A binder at this site has to cover a patch made largely of aromatic rings and prolines, where many of the hydrogen-bonding partners are backbone groups, without burying polar atoms of its own unpaired. The target is a class I SAM-dependent methyltransferase from Xanthomonas. All structures and binding effects here are computational predictions that experiments would have to confirm.

Target sequence: MKTEDASYSSHLQSRSSVWWKRVLPVQYPYKRLVRRIFTQGRILDVGCGFGRLLEVLPPGSIGVDHNADMIAAARARGLDATSAADFSDRFDAEVSHFDGLLCAHMIEHLAPQQAREILAGYLTKVRPGGKVLLITPQRRGYQADPTHVSYYDLMALIEFADSLSLQDVRGCSYPFPGWVGNWFTYNENAVIAKRADSETQLR

Starting binder: MTAEERWEEVVELAERIARETGGRPASLEQMNEMGMALYQRIDDEDLPVMRRALRRIYRIFRRSGQEKLAEVIEYLLA

The two are predicted to dock like this:
């Protein structure tokens, strides 16, 4: 018996080739940033979608997403993408399995407390000292998608990283100066940090 | 298309904007056009070609009084 999800997936796939092509060229700069930060090791891509950034992460990297259609699309491209449940089953007993974590274009869709809880959970699977990269849209890009519910300017994104007890937190506007994000949809804030050692988490 | 050709297109766009503005600040539409052209190409792995083009574009905007666009180029060159 086919479900509404299967019909929706078919419609999404038929339209995504056109929509996907329009998005691809615009999002290319993030591949360079991601490659420069994550040069080796196993990286967890939280909110991986159809795997656009996951595909440039080192071999052995894994994506997790809530959307089954996105996971299926990523898998069709040969990427290791999983649901949250499948991820839990695979890594329940693991600690420090990953060398880093990427979270791009996800937390602005969630209430801040929910985003913190989700990321805190995944961070338990990242080794101490592992790199963490968070990316969220600036004003214009935030406003362009009505599903966005939480806006993070650069200071707010840094504060969000601090709330996860991350260390060595640094932020920047990418690829252009911050004021560009007031009129250019694809200018965004990026925060890089490190997962703290257990002892340093006493802050 | 080669990196030189891709970046020459951006140089030509900068020249056009400078001519069209006639000394007035670029319109929002012109700034978006330049932003998109840069955005699509800054992941170019031929860094020497890119940096040479950006220096040419910077001079074009400085000479034409396009201070905001020049600031964007300067940021990319940093």
């Amino acid at each position: 018996m086919k479900t509404e999800d299967a019909s929706y997936s078919s419609h999404l796939q038929s339209r995504s080739s056109v929509w996907w092509k329009r998005v691809l060229p615009v999002q290319y700069p993030y591949k360079r940033l991601v490659r420069r930060i994550f040069t080796q090791g196993r990286i967890l891509d939280v909110g991986c979608g159809f795997g656009r950034l996951l595909e440039v992460l080192p071999p052995g990297s894994i994506g997790v997403d809530h959307n089954a259609d996105m996971i299926a699309a990523a898998r069709a491209r040969g990427l290791d993408a999983t649901s949250a449940a499948d991820f839990s089953d695979r890594f329940d007993a693991e600690v420090s399995h990953f060398d880093g974590l990427l979270c791009a274009h996800m937390i602005e869709h969630l209430a801040p407390q929910q985003a913190r809880e989700i990321l805190a959970g995944y961070l338990t699977k990242v080794r101490p000292g592992g790199k963490v990269l968070l990316i969220t849209p600036q004003r214009r890009g935030y406003q362009a998608d009505p599903t966005h519910v939480s806006y993070y300017d650069l200071m707010a994104l840094i504060e969000f990283a601090d709330s996860l007890s991350l260390q060595d937190v640094r932020g920047c506007s990418y690829p252009f100066p911050g004021w560009v994000g007031n009129w250019f949809t694809y200018n965004e804030n990026a925060v890089i940090a490190k997962r703290a050692d257990s002892e340093t988490q006493l802050r | 298309m080669t990196a030189e050709e891709r970046w020459e297109e951006v140089v030509e766009l900068a020249e056009r904007i400078a001519r069209e503005t006639g000394g007035r600040p670029a319109s929002l539409e012109q700034m978006n056009e330049m932003g998109m052209a840069l955005y699509q190409r800054i992941d170019d792995e031929d860094l020497p070609v890119m940096r040479r083009a950006l220096r040419r574009i910077y001079r074009i905007f400085r000479r034409s009084g396009q201070e905001k666009l020049a600031e964007v180029i300067e940021y990319l060159l940093a």

The patch comprises the target's Pro175, Phe176, Pro177, Trp179, Val180, Trp183, Phe184 and Tyr186, with Ser173 on an adjoining strand and the stretch from Val26 to Arg32 alongside. The binder, a 78-residue miniprotein, meets it with helix 2, the loop that follows, and helix 4. Each mutant is made from and compared with the working design, the best sequence so far, which at first is the starting binder.

The mutant Asn32→Lys with Leu76→Gln gives a predicted gain. In helix 2, the binder's Lys32 lies against the target's Trp183, as the asparagine did. In helix 4, Gln76 keeps the leucine's contact with the target's Phe176 and adds a hydrogen bond to the backbone of Pro175, while the binder's Tyr39 loses its contact with that proline. Pairing an amide with a backbone group is a plausible benefit, but the two substitutions cannot be credited separately. Both enter the working design.

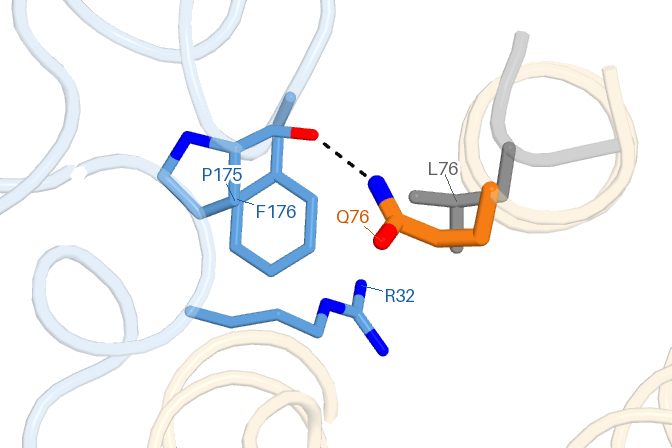
Leu76→Gln near the target's Arg32, Pro175 and Phe176, with the old side chain gray, the new one orange and target residues blue. In every panel, a dashed line is a polar contact in that particular model; the text counts only contacts that most of the models share.

Ile42→Leu leaves predicted binding about the same. This binder loop residue keeps its backbone hydrogen bond to the target's Arg32 and its contact with Pro175, but trades Pro29 for Phe176. One nonpolar contact seems as useful as the other, and Ile42 stays.

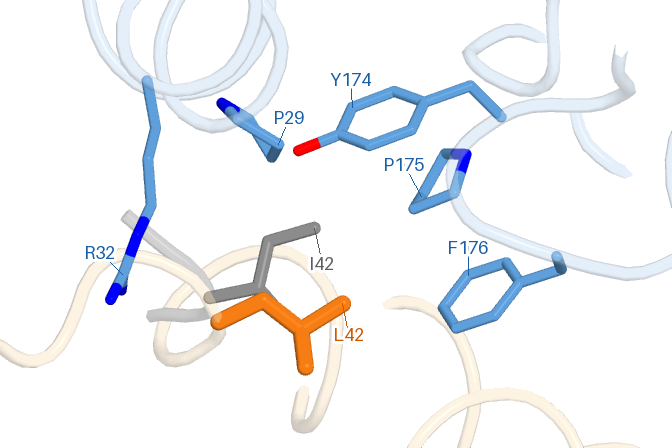
Ile42→Leu among the target's Pro29, Arg32, Tyr174, Pro175 and Phe176.

Gly35→Lys together with Val72→Ile produces a large predicted loss. Beforehand, the binder's Gly35 in helix 2 only grazes the target's Phe176 and Phe184, and Val72 in helix 4 rests on Phe176 and Trp179. The mutant has no reliably modelled binding arrangement, so its contacts cannot be read. A long, charged side chain facing these rings is a likely problem, though the isoleucine may contribute. Neither is kept.

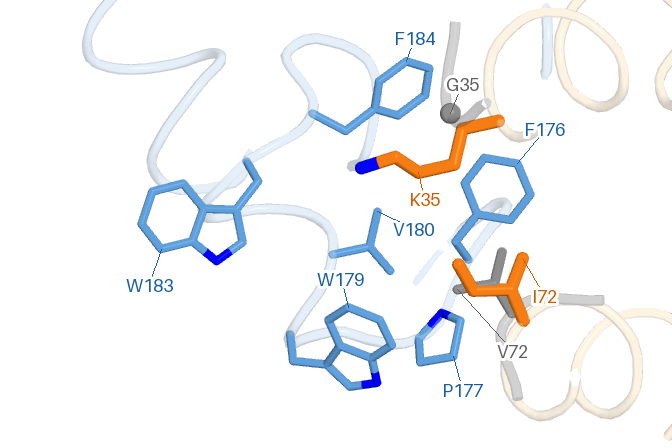
Gly35→Lys and Val72→Ile with the target's Phe176, Pro177, Trp179, Val180, Trp183 and Phe184.

With Met31→Phe, the binder is predicted to bind far worse. The methionine in helix 2 lies on the target's Trp183; the phenylalanine touches Trp179 as well, and the binder's Asp43 gains a salt bridge to the target's Arg32. These added contacts do not explain the loss. A rigid ring may fit less comfortably than a flexible methionine, which is retained.

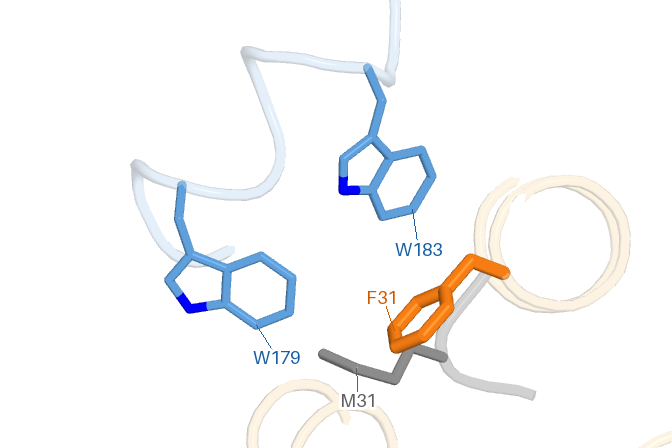
Met31→Phe beside the target's Trp179 and Trp183.

Gly35→Ala is predicted to bind better. Where the binder's glycine scarcely reached the target, the alanine methyl sits against the target's Trp183 and Phe184. It probably fills a small nonpolar gap, and alanine also favors a helix more than glycine does. Ala35 joins Lys32 and Gln76 in the working design.

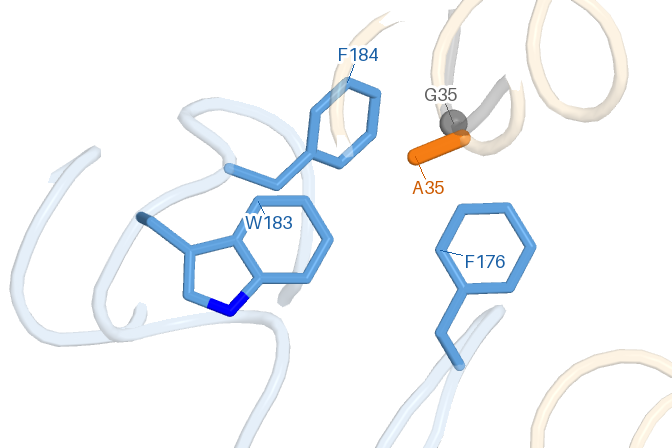
Gly35→Ala next to the target's Phe176, Trp183 and Phe184.

Glu33→Ala makes no appreciable difference to predicted binding. Although this position is in the binder's helix 2, neither side chain holds a steady contact with the target, so removing the charge presumably costs the interface nothing. Glu33 stays.

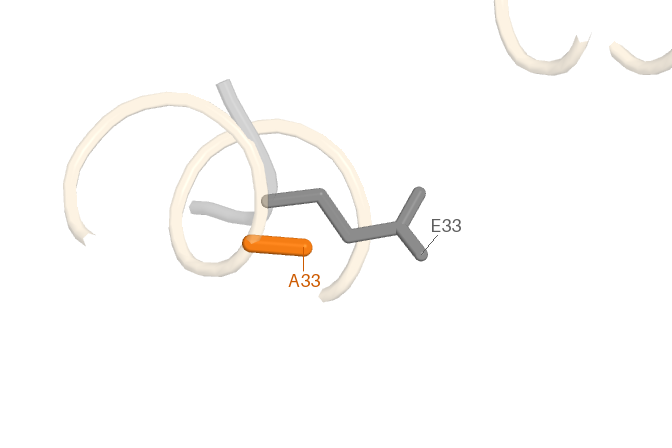
Glu33→Ala, with no target residue close enough to draw.

For Asp44→Thr, the prediction is likewise unchanged. The aspartate in the binder's loop only brushes the target's Arg32, and the threonine makes no lasting contact. So marginal an interaction appears dispensable, and the substitution is not adopted.

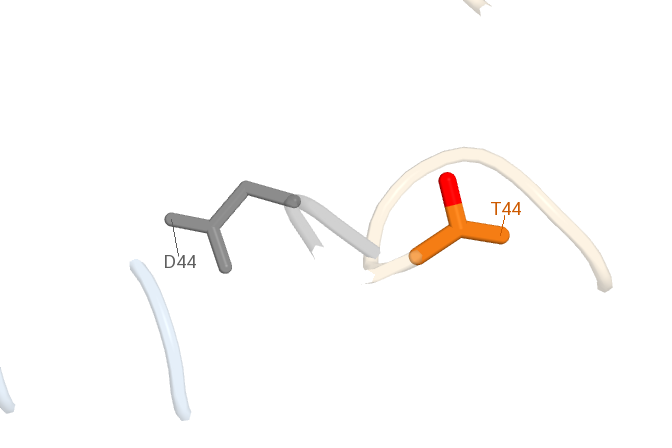
Asp44→Thr, with the old binder laid onto the new pose and no target residue near enough to show.

Combining Met31→Trp with Gln76→Asn brings a predicted loss. Like the earlier phenylalanine, the binder's Trp31 touches the target's Trp179 as well as Trp183. The shorter Asn76 still hydrogen-bonds to the backbone of the target's Pro175 but no longer lies on Phe176. Elsewhere the binder's Tyr39 loses its packing with Phe176, and Glu71 its packing with Trp179, while Glu45 gains a salt bridge to the target's Arg35. Thinner coverage of the rings may explain the result, with either substitution possibly responsible. Both are dropped.

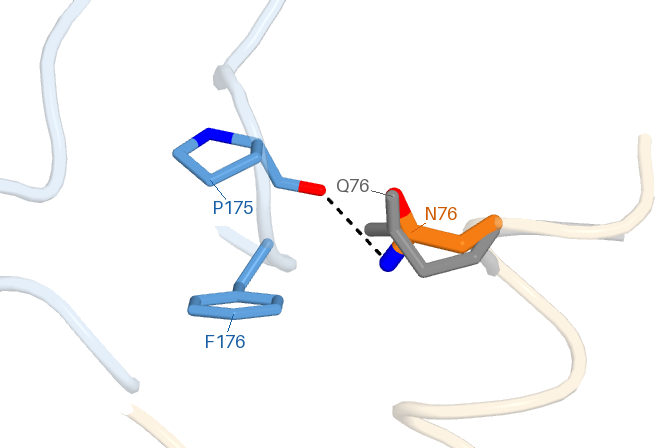
Gln76→Asn by the target's Pro175 and Phe176, with the old binder laid onto the new pose.

Ala35→Val plus Gln76→Leu is predicted to bind about as well as the working design. The binder's Val35 keeps the target's Trp183 and Phe184 and also reaches Phe176 and Val180. Leu76 rests on the target's Pro175 and Phe176 but cannot make the glutamine's side-chain hydrogen bond. Each substitution may be neutral, or their effects may cancel. Ala35 and Gln76 remain.

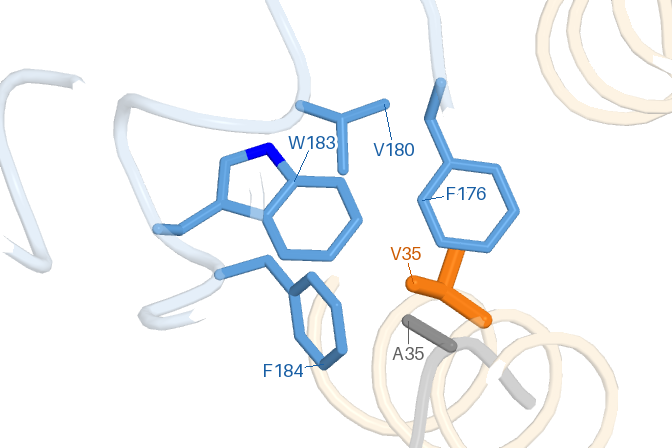
Ala35→Val among the target's Phe176, Val180, Trp183 and Phe184.

The pair Lys32→Asn and Ala35→Leu is predicted to bind worse. The binder's Asn32 hardly reaches the target's Trp183, on which the lysine lay. Leu35 keeps Phe184 and adds Phe176 and Val180, but it too comes away from Trp183. The larger side chain may be holding helix 2 off that tryptophan, although this mutant alone cannot assign the cause. Neither substitution is carried forward.

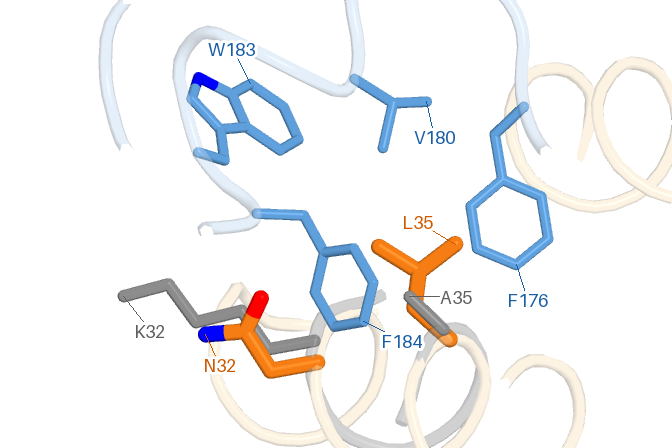
Ala35→Leu and Lys32→Asn with the target's Phe176, Val180, Trp183 and Phe184.

Leu47→Val has a neutral predicted effect. Both side chains, in the binder's helix 3, make only glancing contact with the target's Arg32, so shortening this one changes little at the interface. Leu47 stays.

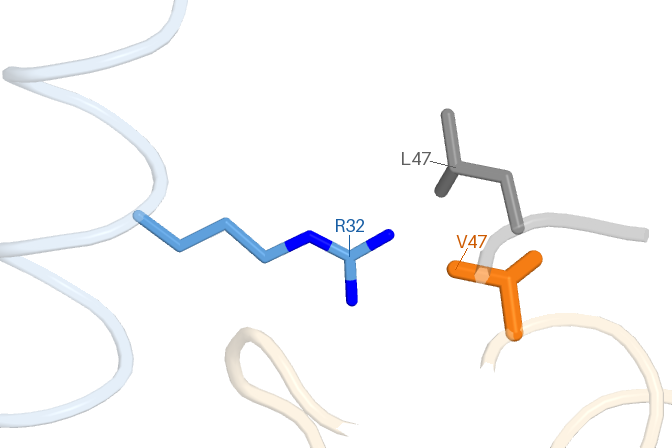
Leu47→Val near the target's Arg32.

Ala35→Leu on its own gives a predicted loss. This time the binder's leucine keeps the target's Trp183 and Phe184 while adding Phe176 and Val180, and the binder's Met31 gains contact with Trp179. Leucine is therefore enough to produce a loss without Asn32, and even with Trp183 still engaged. The likely reading is that it overfills a space that suits alanine, which is retained.

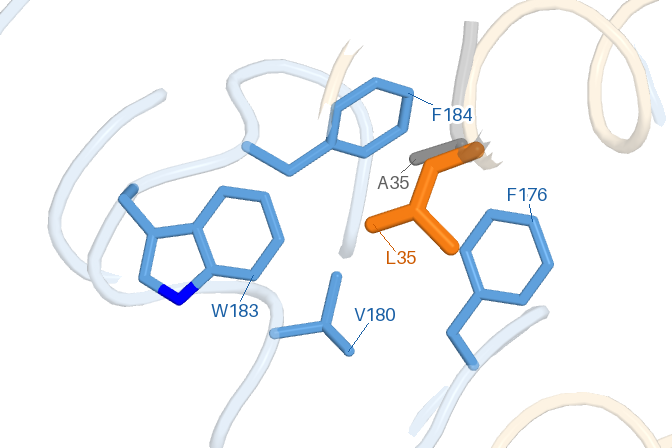
Ala35→Leu amid the target's Phe176, Val180, Trp183 and Phe184.

With Lys32→Asn and Asp43→Glu, predicted binding holds level. The binder's Asn32 stays on the target's Trp183 and adds a hydrogen bond to its backbone. In the loop, Asp43 has no steady contact in the working design, whereas the longer Glu43 reaches the target's Tyr28, Pro29 and Arg32 and hydrogen-bonds to the arginine's backbone. The new bonds may merely replace bonds to water. The working design is unchanged.

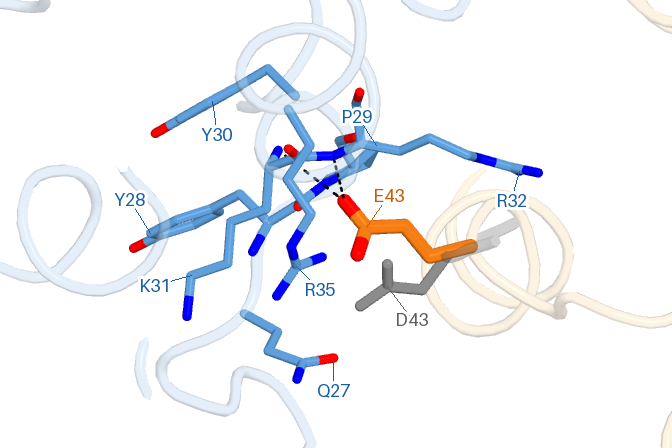
Asp43→Glu beside the target's Gln27, Tyr28, Pro29, Tyr30, Lys31, Arg32 and Arg35.

Ala35→Ile with Val72→Phe is predicted to bind far worse. No dependable pose emerges to compare with the working design, in which Ala35 rests on the target's Trp183 and Phe184, and Val72 on Phe176 and Trp179. Both substitutions add bulk at positions already touching the rings, so crowding at either or both is plausible. Neither is kept.

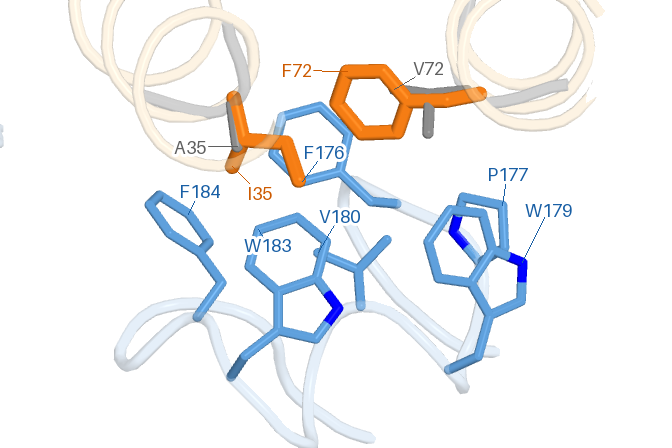
Ala35→Ile and Val72→Phe, laid onto the working design's pose, with the target's Phe176, Pro177, Trp179, Val180, Trp183 and Phe184.

Asp44→Glu yields neither a predicted gain nor a loss. The binder's aspartate skims the target's Arg32, and the glutamate, despite its longer reach, finds no stable partner. As with threonine, the position seems to contribute little, and Asp44 stays.

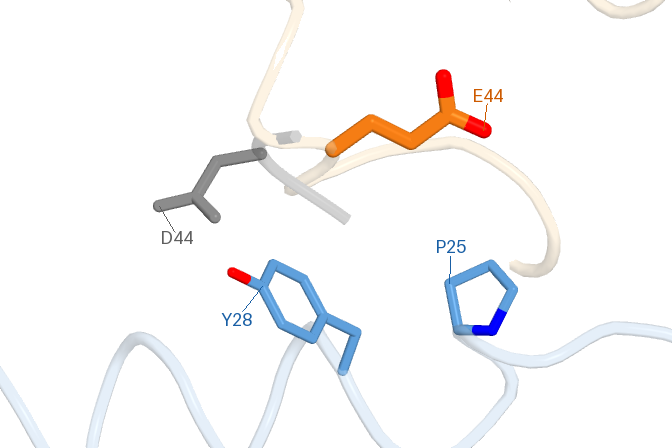
Asp44→Glu near the target's Pro25 and Tyr28, with the old binder laid onto the new pose.

Lys32→Phe leaves the prediction essentially where it was. The binder's phenylalanine keeps the target's Trp183 and extends to Trp19 and Phe184. The binder's Asp43 also picks up the target's Lys31, and Glu45 forms a salt bridge with the target's Arg35. The contacts do not show why these additions bring no benefit. Position 32 appears to accept quite different side chains, and the lysine remains.

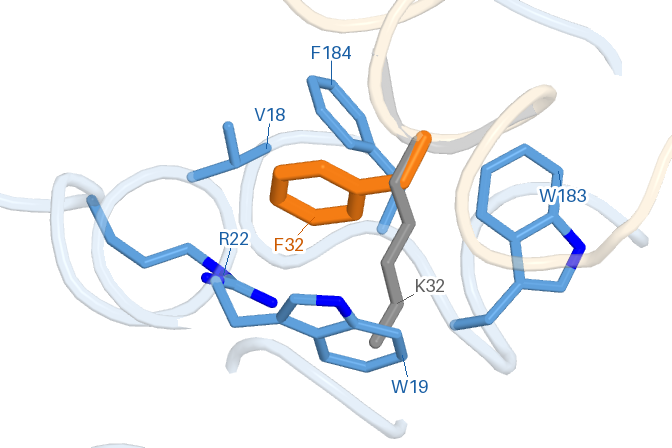
Lys32→Phe with the target's Val18, Trp19, Arg22, Trp183 and Phe184, the old binder laid onto the new pose.

Arg6→Glu alongside Ile42→Leu is neutral for predicted binding. The charge reversal in the binder's helix 1 has no steady target contact before or after. Leu42 keeps the isoleucine's contacts with the target's Pro29 and Pro175 and adds Phe176, again suggesting that either isomer serves. Neither substitution is adopted.

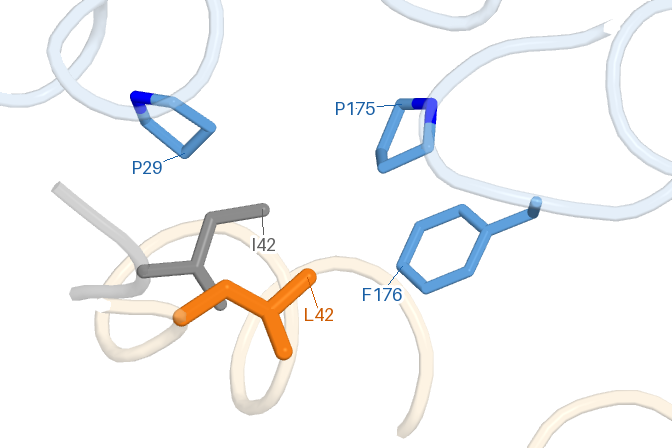
Ile42→Leu against the target's Pro29, Pro175 and Phe176.

Ala35→Arg with Lys68→Glu leads to a large predicted loss. In the working design, Ala35 faces the target's Trp183 and Phe184, and Lys68 in helix 4 lies on Trp179; the mutant cannot be placed on the target with confidence. Arginine is probably too large and polar for position 35. Glutamate may also suit the tryptophan ring less well than lysine does, and the two effects cannot be separated. Both are discarded.

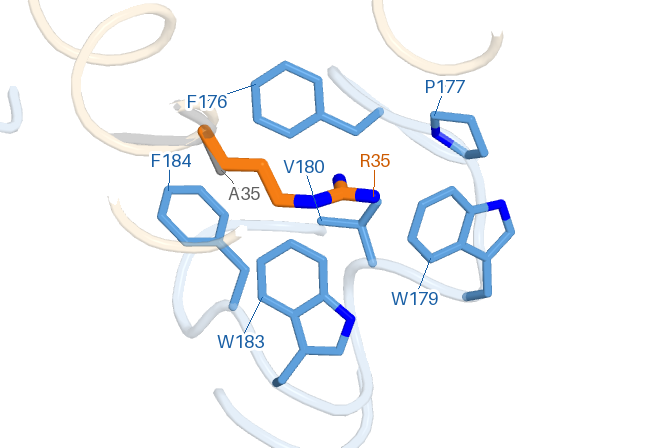
Ala35→Arg and Lys68→Glu, laid onto the working design's pose, with the target's Phe176, Pro177, Trp179, Val180, Trp183 and Phe184.

The best design overall carries Asn32→Lys, Gly35→Ala and Leu76→Gln. It is predicted to bind far better than the starting binder, and its interface is modelled with confidence.

Final binder: MTAEERWEEVVELAERIARETGGRPASLEQMKEMAMALYQRIDDEDLPVMRRALRRIYRIFRRSGQEKLAEVIEYQLA

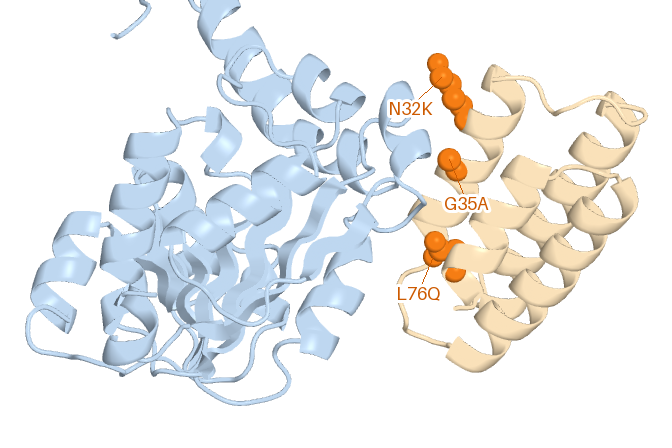
The final complex, with the target pale blue, the binder pale orange and the side chains that differ from the start as orange spheres.

The predictions favor a binder that covers this target's rings closely with side chains of fitting size. On helix 2, the binder's Leu28, Met31, Lys32 and Ala35 cover the target's Trp183; Ala35 and Met36 meet Phe184, and Leu38 meets Phe176. The binder's Tyr39, never varied here, spans both parts of the site, hydrogen-bonding to the backbone of the target's Val26 and Gln27 and lying against Pro29, Pro175, Phe176, Phe184 and Tyr186. Binder position 42 takes isoleucine or leucine against the prolines.

On helix 4, the binder's Lys68, Glu71 and Val72 surround the target's Trp179, with Glu71 hydrogen-bonding to it. The binder's Tyr75 and Gln76 both pack on Phe176 while bonding to the target's backbone, at Ser173 and Pro175 respectively. Glutamine at 76 entered only together with Lys32, so its individual worth is uncertain.

The clearest predicted preference is for a small nonpolar side chain at binder position 35: alanine beats glycine and leucine, and valine is tolerated in the one combination tried. The predictions favor keeping methionine at 31 and avoiding aromatic rings there. They also argue against isoleucine, lysine or arginine at 35, larger residues at 72 and glutamate at 68, though each of these appears only in a double mutant. Binder position 32 is permissive, the changes at 6, 33, 43, 44 and 47 bring no predicted benefit, and extra contacts alone are a poor guide to a predicted gain.